# Nanobody design against a bacterial putative restriction endonuclease domain-containing protein

Target: MNWQEVCDDPTLRDLPYKIELNEWGQIVMSPATSRHSILQGLLIDVLNRLKKDGLVLPECPIQTSKGVKVPDVVWVSSLFLNEHGDETPFEKAAEVCIEVLSPSNTQQEMEEKRELYFARGAKEVWLCDEQGNLSFYDCTGPLTNSSLFPGITRIESIHLH

Starting nanobody (numbered sequentially, not by an antibody scheme): QVQLVESGGGSVQAGGSLRLSCAASGSLSSFLAVGWFRQAPGKEREGVAALITSNGSTYYANSVKGRFTVSLDNAKNTVYLQMNSLKPEDTALYYCAAAGATKFRGRFFDLFKYWGQGTQVTVSA

The two are predicted to dock like this:
Amino acid sequence: MNWQEVCDDPTLRDLPYKIELNEWGQIVMSPATSRHSILQGLLIDVLNRLKKDGLVLPECPIQTSKGVKVPDVVWVSSLFLNEHGDETPFEKAAEVCIEVLSPSNTQQEMEEKRELYFARGAKEVWLCDEQGNLSFYDCTGPLTNSSLFPGITRIESIHLH
Amino acid sequence: QVQLVESGGGSVQAGGSLRLSCAASGSLSSFLAVGWFRQAPGKEREGVAALITSNGSTYYANSVKGRFTVSLDNAKNTVYLQMNSLKPEDTALYYCAAAGATKFRGRFFDLFKYWGQGTQVTVSA
């Protein structure tokens, strides 16, 4: 199955699952908890307010060597959006790719995803834990803070509005 | 949900200008993006311009860059499209639209799910 077939299938629309494709073209569905969905929404709202350029989006599909992977939240520059906005899946990773952790995620799964996103050109990959704490990475390893969103360390529900 | 109503369409000679307005019944700033689409007779609807509500970043189709400007007046809850240096190929039905923060599987313009009824723009040679 290719990504266009996923997009065109009406039975796959509006499901409460994140949909990915593995390296064999098989659909992988990941259920989301209410907490995961809240953090995802908070990230989008807060980060869109902070950045003077570009757009923060949920669940943008990215073509990787191991299938189509879908970070929970991305930031893309206006330049990226103009160059790649007509693509699905994106042929390059968004400049920032963010995963919201759930209890079922392993460290190995997250390390593999980071490597896939960096191989496709991501600048930063972030992890958001269940408490809203942010961890940042670039292709060389962990970062103390984001260069693209300086000063952010945590997402708190009291900042929703 | 939100009601979108376009105005400002009409007929103009090539080289002229028009300003389209779109009034909304609900807060436009609560959407991820607001923008304009157009559909010429016998053609697919296409994205023309969009504005990201949180930071004011804009996106334009290549065919309108430098000629069209999208803007948002939050106080009036109205999105505008200023169209300058109009050409006959700009003749189309123009739609106001809004994009929510939904799951993204398609292209950027596929995010736009809320639509007005359209206003006609006709450009004479």
């Amino acid at each position: 199955m290719n990504w266009q077939e996923v997009c065109d299938d009406p039975t796959l629309r509006d499901l409460p699952y994140k949909i990915e494709l593995n390296e064999w073209g098989q659909i992988v569905m990941s259920p989301a908890t209410s907490r995961h969905s809240i953090l995802q929404g908070l990230l989008i709202d807060v980060l869109n307010r902070l950045k003077k350029d570009g757009l923060v989006l949920p669940e943008c599909p990215i073509q990787t060597s191991k299938g189509v992977k879908v970070p929970d939240v991305v930031w893309v520059s206006s330049l990226f959006l103009n160059e790649h906005g007509d693509e699905t899946p994106f042929e390059k990773a968004a400049e920032v790719c963010i995963e919201v952790l759930s209890p079922s995620n392993t460290q190995q799964e997250m390390e593999e995803k980071r490597e896939l996103y960096f191989a496709r050109g991501a600048k930063e990959v972030w992890l958001c834990d269940e408490q809203g704490n942010l961890s940042f990475y670039d292709c060389t390893g962990p970062l103390t803070n984001s260069s693209l969103f300086p000063g952010i360390t945590r997402i708190e529900s009291i900042h929703l509005h | 949900q939100v009601q979108l109503v376009e105005s400002g369409g009409g007929s103009v000679q090539a080289g002229g200008s028009l300003r389209l307005s779109c009034a909304a019944s609900g807060s436009l700033s609560s959407f991820l993006a607001v923008g304009w689409f157009r559909q010429a007779p016998g053609k697919e609807r296409e994205g023309v311009a969009a504005l990201i509500t949180s930071n004011g970043s804009t996106y334009y189709a290549n065919s309108v860059k430098g000629r069209f400007t999208v803007s948002l007046d939050n106080a009036k809850n109205t999105v505008y499209l200023q169209m300058n240096s109009l050409k006959p190929e700009d003749t189309a039905l123009y739609y106001c639209a809004a994009a929510g923060a939904t799951k993204f599987r398609g292209r950027f313009f596929d995010l736009f799910k809320y639509w007005g009824q359209g206003t006609q723009v006709t450009v004479s040679a």

Every structure and effect described here comes from computational prediction, not measurement.

## Phe104Lys

Is the Phe104Lys variant expected to keep, gain or lose binding?

Result: It is predicted to lose binding heavily. In the binder's CDR3, Phe104 rests against target Leu57, Cys60, Pro61 and Phe90, whereas lysine leaves no reliable pose. This greasy patch probably resists burying a charge. The starting design remains the parent sequence.

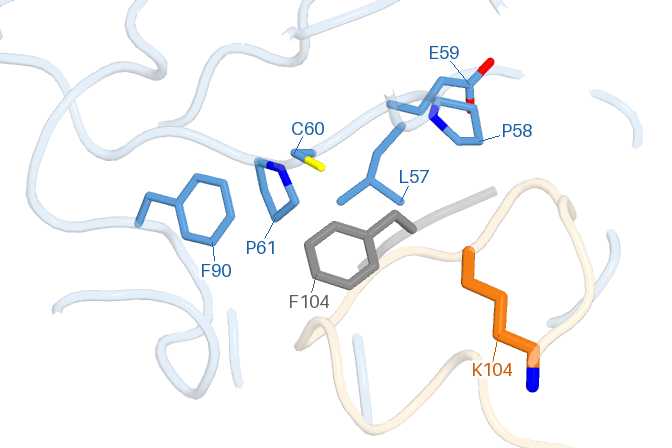
Phe104Lys near target Leu57, Cys60, Pro61 and Phe90, with the old side chain gray, the new one orange and target residues blue. Dashes in these pictures mark polar contacts in a single prediction; some don't hold up in repeat predictions, and the text doesn't count them.

## Ala101Ile

Is predicted binding impaired by Ala101Ile?

Result: Not at all; it's enhanced. Ala101 in CDR3 has no consistent partner, while isoleucine reaches target Ile44 and Pro58, plausibly burying more nonpolar surface. The mutation joins the parent sequence.

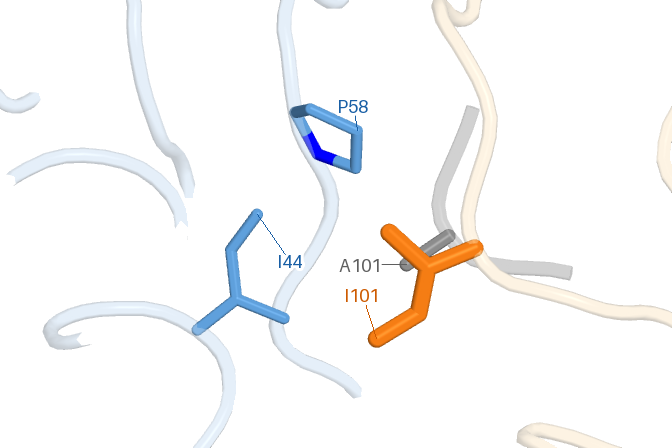
Ala101Ile beside target Ile44 and Pro58.

## Ser54Tyr/Arg107Lys/Leu111Lys

Judge the Ser54Tyr/Arg107Lys/Leu111Lys variant: does modelled binding drop?

Result: Yes, it drops steeply. In the parent sequence, which stays, CDR2's Ser54 hydrogen-bonds to the target's Asn48 backbone. In CDR3, Arg107 meets target Asp86 and Thr88, and Leu111 grazes target Leu57. The variant cannot be placed reliably, and no single mutation can be blamed.

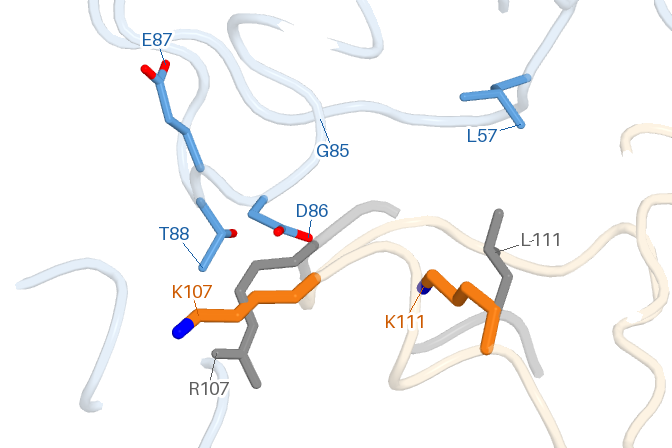
Arg107Lys and Leu111Lys near target Leu57, Asp86 and Thr88.

## Phe104Met

Should we expect Phe104Met to keep, gain or lose binding?

Result: A gain is predicted. Methionine retains target Cys60 and Phe90, exchanging Glu59 and Pro61 for Leu57. Binder Lys103 also trades a hydrogen bond to the target's Leu15 backbone for a salt bridge with target Glu59. A flexible nonpolar side chain may let the loop settle better. The mutation is carried forward.

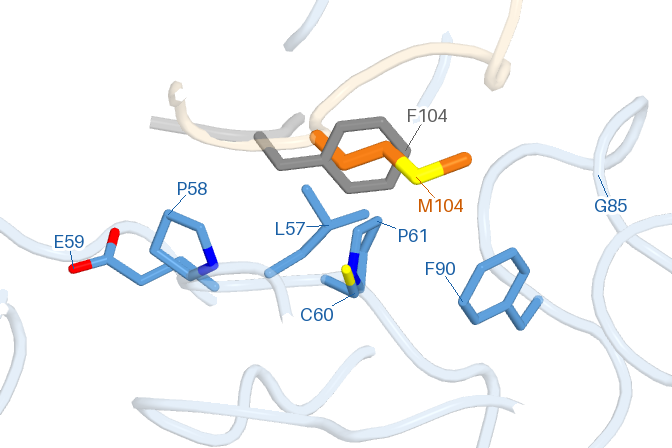
Phe104Met among target Leu57, Glu59, Cys60 and Phe90.

## Gly100Asn

Is computed binding impaired by Gly100Asn?

Result: No, it's roughly preserved. Neither residue at this CDR3 position makes a lasting target contact, which may explain the indifference. The parent sequence keeps glycine.

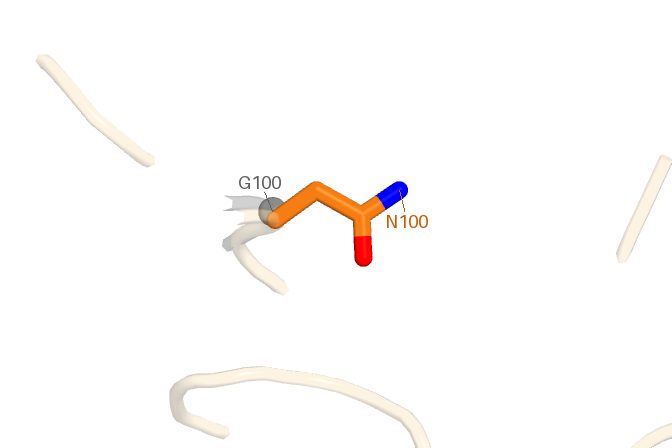
Gly100Asn, with no target residue close enough to draw.

## Ser57Arg/Arg107Lys/Leu111Ile

Judge Ser57Arg/Arg107Lys/Leu111Ile: does predicted binding drop?

Result: Yes, sharply, and the variant is set aside. Binder Ser57 in CDR2 hydrogen-bonds to target Asp53 and the Gly54 backbone, binder Arg107 forms a salt bridge with target Asp86, and binder Leu111 lies against target Leu57. No dependable pose survives the mutations. Arginine may be too bulky at 57, but its effect is not isolated.

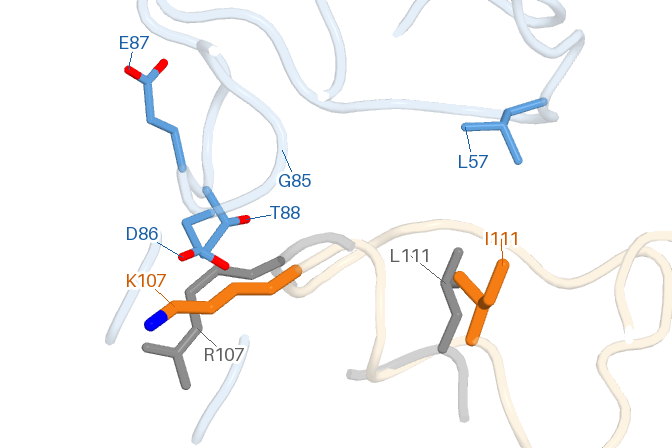
Arg107Lys and Leu111Ile near target Leu57, Asp86 and Thr88.

## Ile101His/Thr102Ile/Phe108Val

Is Ile101His/Thr102Ile/Phe108Val expected to keep, gain or lose binding?

Result: A large loss is expected, so the parent sequence stands. Its Ile101 covers target Ile44 and Pro58, and its Thr102 brushes that proline. Its Phe108, also in CDR3, sits against target Leu55, Leu81 and Gly85. The variant's placement is uncertain, perhaps because two nonpolar contacts are disturbed together.

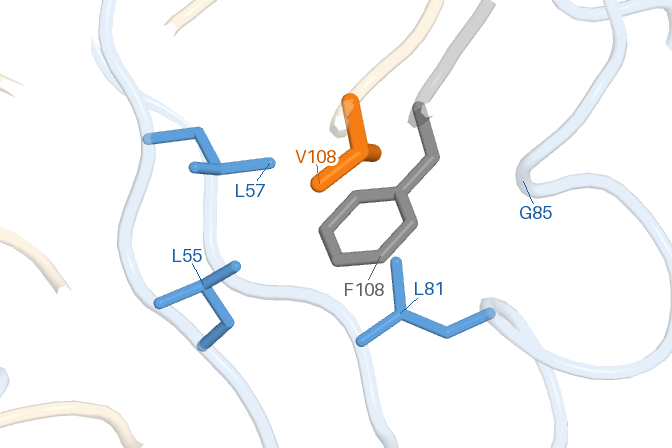
Phe108Val near target Leu55, Leu81 and Gly85.

## Ser54Lys

Is modelled binding impaired by Ser54Lys?

Result: No, it's about the same. Serine only skims target Asn48. Lysine hydrogen-bonds to that residue and to the target's Lys51 and Gly54 backbones, and touches target Leu55. Binder Ser57, however, loses its bonds to target Asp53 and Gly54 while gaining one to Ser78, so the changes may cancel. Lysine is not kept.

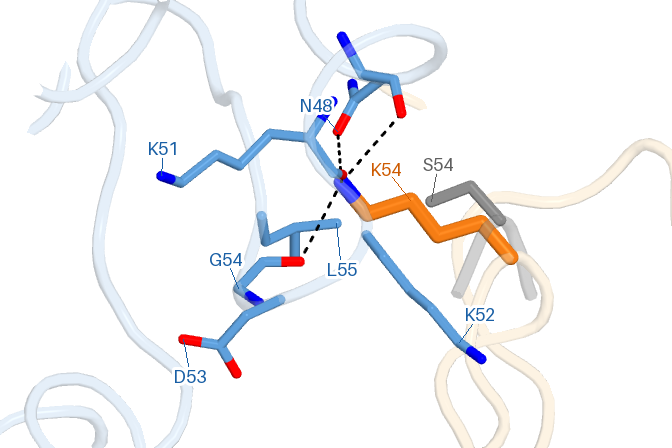
Ser54Lys beside target Asn48, Lys51, Gly54 and Leu55.

## Ile52Val/Ser54Gly/Tyr59Arg

Judge Ile52Val/Ser54Gly/Tyr59Arg: does computed binding drop?

Result: Yes, it drops a long way. In CDR2, Ile52 touches target Leu55, Ser54 makes little contact, and Tyr59 spreads over target Leu81, Asn82 and Gly85. The variant has no convincing pose, possibly for want of the aromatic ring. The parent sequence is unchanged.

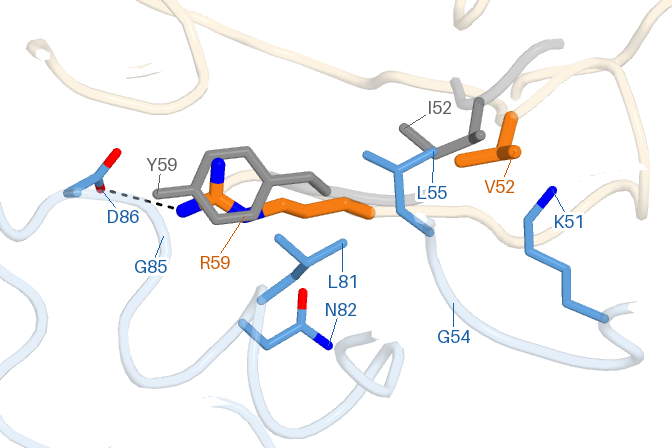
Tyr59Arg and Ile52Val near target Leu55, Leu81 and Asn82.

## Ile52Val/Ser57Thr/Gly100Asn

Should we expect Ile52Val/Ser57Thr/Gly100Asn to keep, gain or lose binding?

Result: It is predicted to gain binding. Binder Val52 still touches target Leu55, and binder Asn100 has no regular partner. Threonine at 57 gives up the bond to target Asp53, keeps the one to the Gly54 backbone and nestles against target Gly54 and Ser78. Binder Gly106 gains a backbone hydrogen bond to target Thr88, though some contacts elsewhere lapse. Threonine's extra methyl may help, but credit belongs to the set, and all three enter the parent sequence.

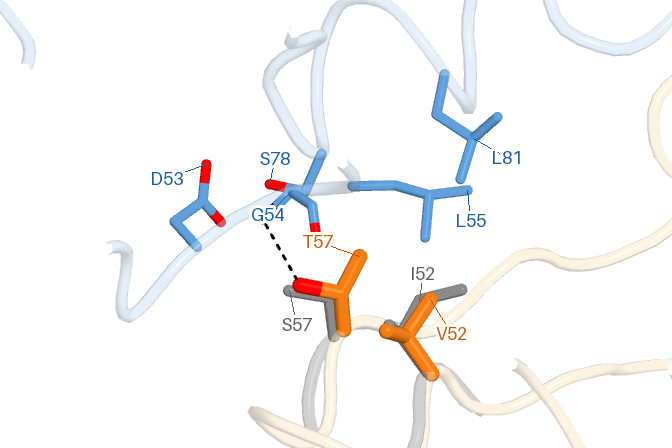
Ser57Thr and Ile52Val near target Gly54, Leu55 and Ser78.

## Ser54Gly/Thr58Asp/Met104Leu

Is predicted binding impaired by Ser54Gly/Thr58Asp/Met104Leu?

Result: No, it's enhanced. Leucine keeps methionine's contacts with target Cys60 and Phe90 and adds a backbone-to-backbone hydrogen bond with target Glu59. Binder Lys103 loses its salt bridge but meets target Pro58. In CDR2, Asp58 preserves a backbone bond to target Asn82, while Gly54 sheds a faint contact with target Asn48. Leucine may seat the loop better, though it is not tested alone. All three are carried forward.

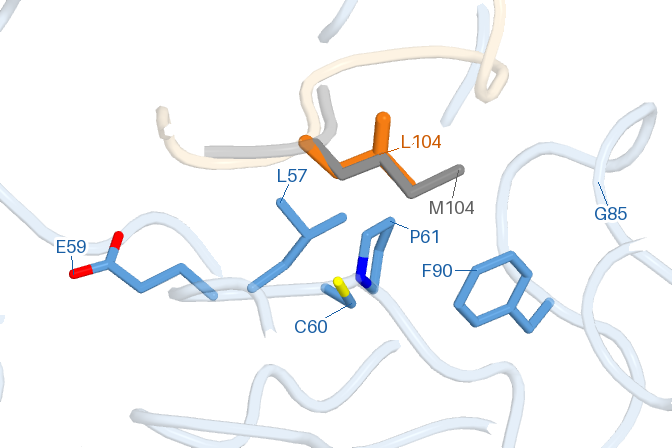
Met104Leu beside target Glu59, Cys60 and Phe90.

## Leu32Phe/Tyr59Asn/Leu104His

Judge Leu32Phe/Tyr59Asn/Leu104His: does modelled binding drop?

Result: Yes, severely. Leu32 in CDR1 leans on target Leu55. The variant enlarges it, removes the binder's Tyr59 ring and offers polar histidine to target Cys60 and Phe90. Any of these could explain why no trustworthy pose emerges. None is kept.

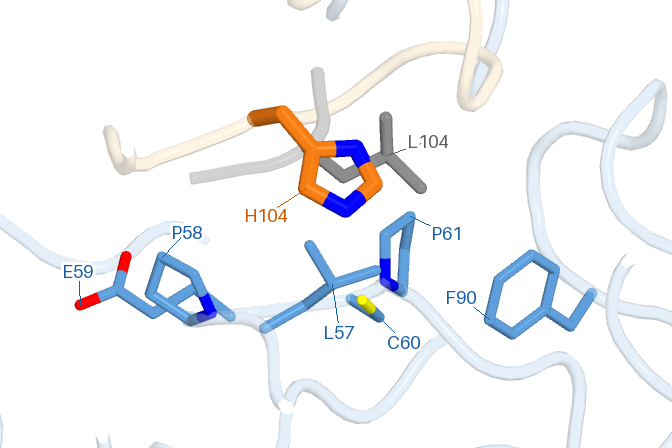
Leu104His near target Glu59, Cys60 and Phe90.

## Asp58Lys/Ile101Val/Leu104Ile

Is Asp58Lys/Ile101Val/Leu104Ile expected to keep, gain or lose binding?

Result: A large loss is predicted. Binder Lys58 keeps the backbone bond to target Asn82, and binder Val101 still reaches target Ile44 and Pro58. Isoleucine at 104 holds target Cys60 but loses Phe90 and the Glu59 backbone bond, and neighbouring loop contacts shift. Branching close to the backbone may fit poorly here, although the charge reversal at 58 or the smaller valine could also matter. The parent sequence stays.

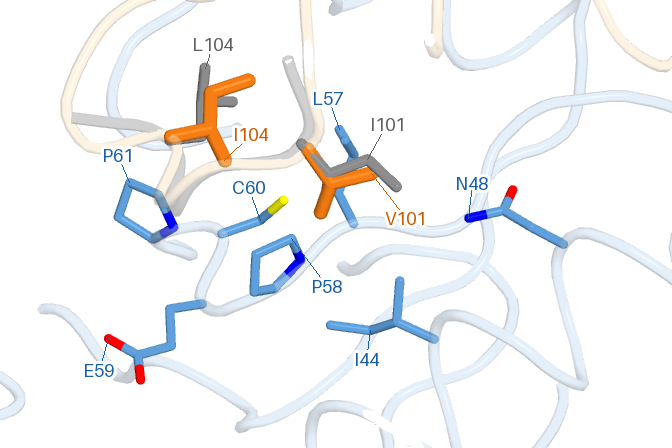
Leu104Ile and Ile101Val near target Ile44, Pro58, Glu59 and Cys60.

## Asp58Tyr/Arg105Leu/Phe108Gly

Is computed binding impaired by Asp58Tyr/Arg105Leu/Phe108Gly?

Result: Yes, badly, and the variant is discarded. Arg105 in CDR3 touches target Cys7 and hydrogen-bonds to the target's Leu12 backbone. Leucine's side chain cannot make that bond, and glycine removes the binder's Phe108 ring. With no secure pose, these are only suspects, though likelier ones than position 58, which bonds through its backbone.

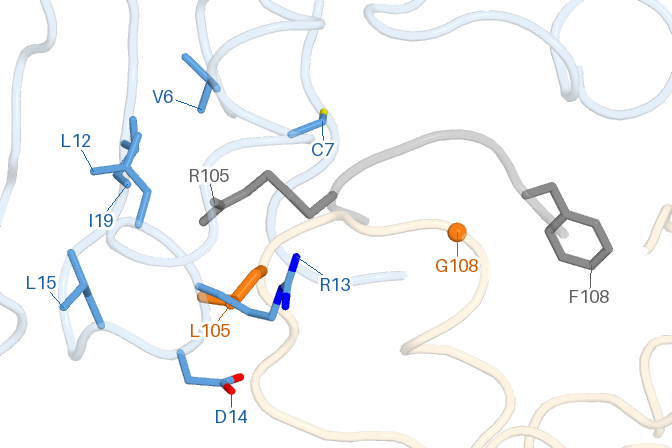
Arg105Leu and Phe108Gly laid onto the earlier design's pose, with target Cys7, Leu12 and Leu15.

## Asn55Gln/Ile101Phe/Phe108Leu

Judge Asn55Gln/Ile101Phe/Phe108Leu: does predicted binding drop?

Result: Yes, it drops greatly. Asn55 in CDR2 touches target Asp53 and hydrogen-bonds to the target's Gly54 backbone, while binder Ile101 and Phe108 cover nonpolar patches. Each mutation broadly preserves chemistry, yet the variant finds no reliable placement, suggesting that size and shape matter. The parent sequence stands.

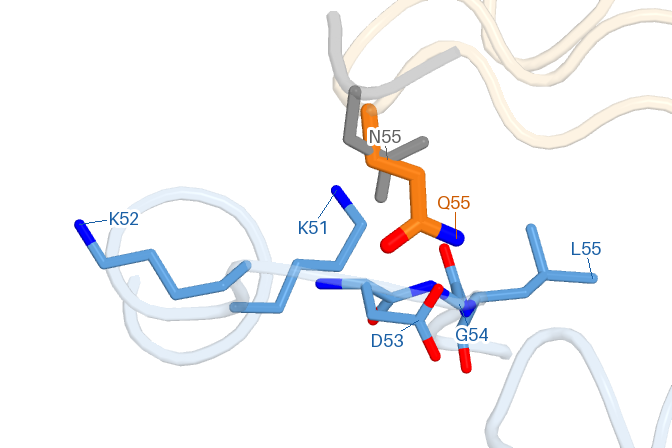
Asn55Gln laid onto the earlier design's pose, near target Asp53 and Gly54.

## Thr57Asp/Gly106Thr/Leu111Ile

Should we expect Thr57Asp/Gly106Thr/Leu111Ile to keep, gain or lose binding?

Result: A steep loss is expected, and nothing is adopted. The original residues meet target Gly54 and Ser78, Thr88, and Leu57, respectively; the variant's contacts are too uncertain to read. Aspartate might be repelled by target Asp53, or the loop might need glycine's flexibility.

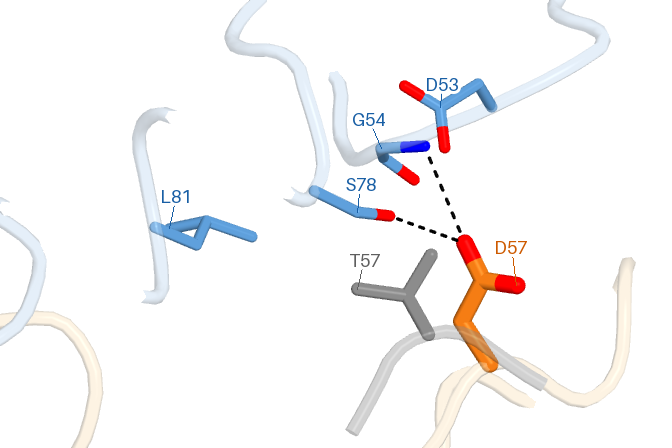
Thr57Asp near target Asp53, Gly54 and Ser78.

## Tyr59Asn

Is modelled binding impaired by Tyr59Asn?

Result: Yes, greatly. Tyrosine lies across target Leu81, Asn82 and Gly85 and hydrogen-bonds to the target's Asp86 backbone. Asparagine only bonds to target Asn82, and binder Lys103, Leu104 and Arg105 lose contacts too. The ring may therefore help position the wider interface. This mutation alone could account for the Leu32Phe/Tyr59Asn/Leu104His outcome. Tyrosine stays.

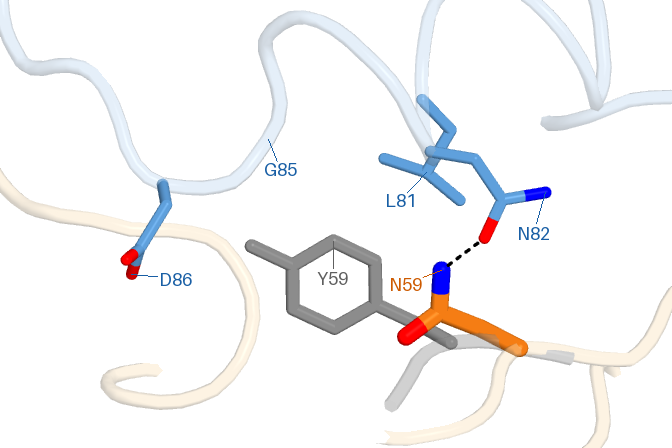
Tyr59Asn beside target Leu81, Asn82, Gly85 and Asp86.

## Val52Leu/Leu104Ser/Phe108Asn

Judge Val52Leu/Leu104Ser/Phe108Asn: does computed binding drop?

Result: Yes, sharply. Binder Val52 and Phe108 share target Leu55, and binder Leu104 covers target Cys60 and Phe90. The variant has no credible pose, plausibly because two hydrophobic anchors become smaller and polar. The parent sequence is retained.

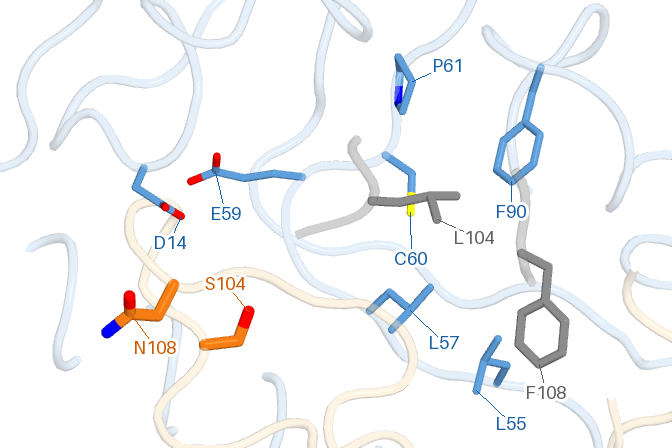
Leu104Ser and Phe108Asn laid onto the earlier design's pose, with target Leu55, Cys60 and Phe90.

## The resulting design

The best design carries Ile52Val/Ser54Gly/Ser57Thr/Thr58Asp/Gly100Asn/Ala101Ile/Phe104Leu. Its interface is confidently modelled, and it is predicted to bind far better than the starting nanobody.

Final sequence: QVQLVESGGGSVQAGGSLRLSCAASGSLSSFLAVGWFRQAPGKEREGVAALVTGNGTDYYANSVKGRFTVSLDNAKNTVYLQMNSLKPEDTALYYCAAANITKLRGRFFDLFKYWGQGTQVTVSA

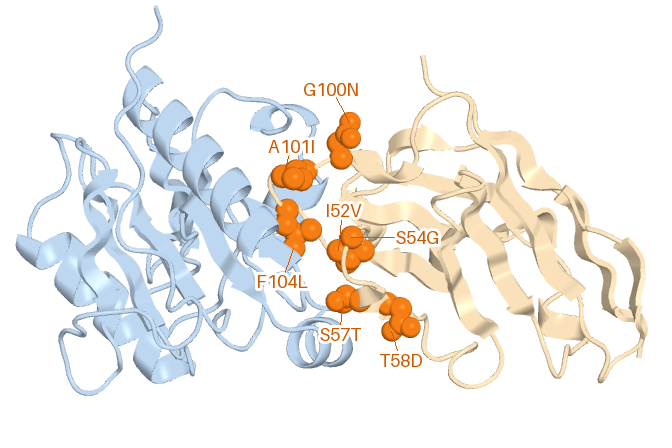
The whole final complex, with the target pale blue, the binder pale orange and side chains that differ from the start as orange spheres.

## What this target wants from a binder

In CDR3, the predictions favor isoleucine at 101, against target Ile44 and Pro58, and leucine or methionine at 104, against target Cys60 and Phe90. In CDR2, they favor tyrosine at 59, over target Leu81 and Asn82.

On the weaker evidence of combined mutations, they favor valine or isoleucine at binder position 52 and a small hydroxyl side chain at 57. They also favor keeping the binder's Phe108 for nonpolar contact, Arg105 and Gly106 for hydrogen bonds, and Arg107 for its salt bridge with target Asp86. Binder positions 54 and 100 appear more forgiving.

The clearest things to avoid are lysine at 104 and asparagine at 59. Combinations that put histidine, serine or isoleucine at 104, or remove the ring at 108, are also all predicted to bind far worse.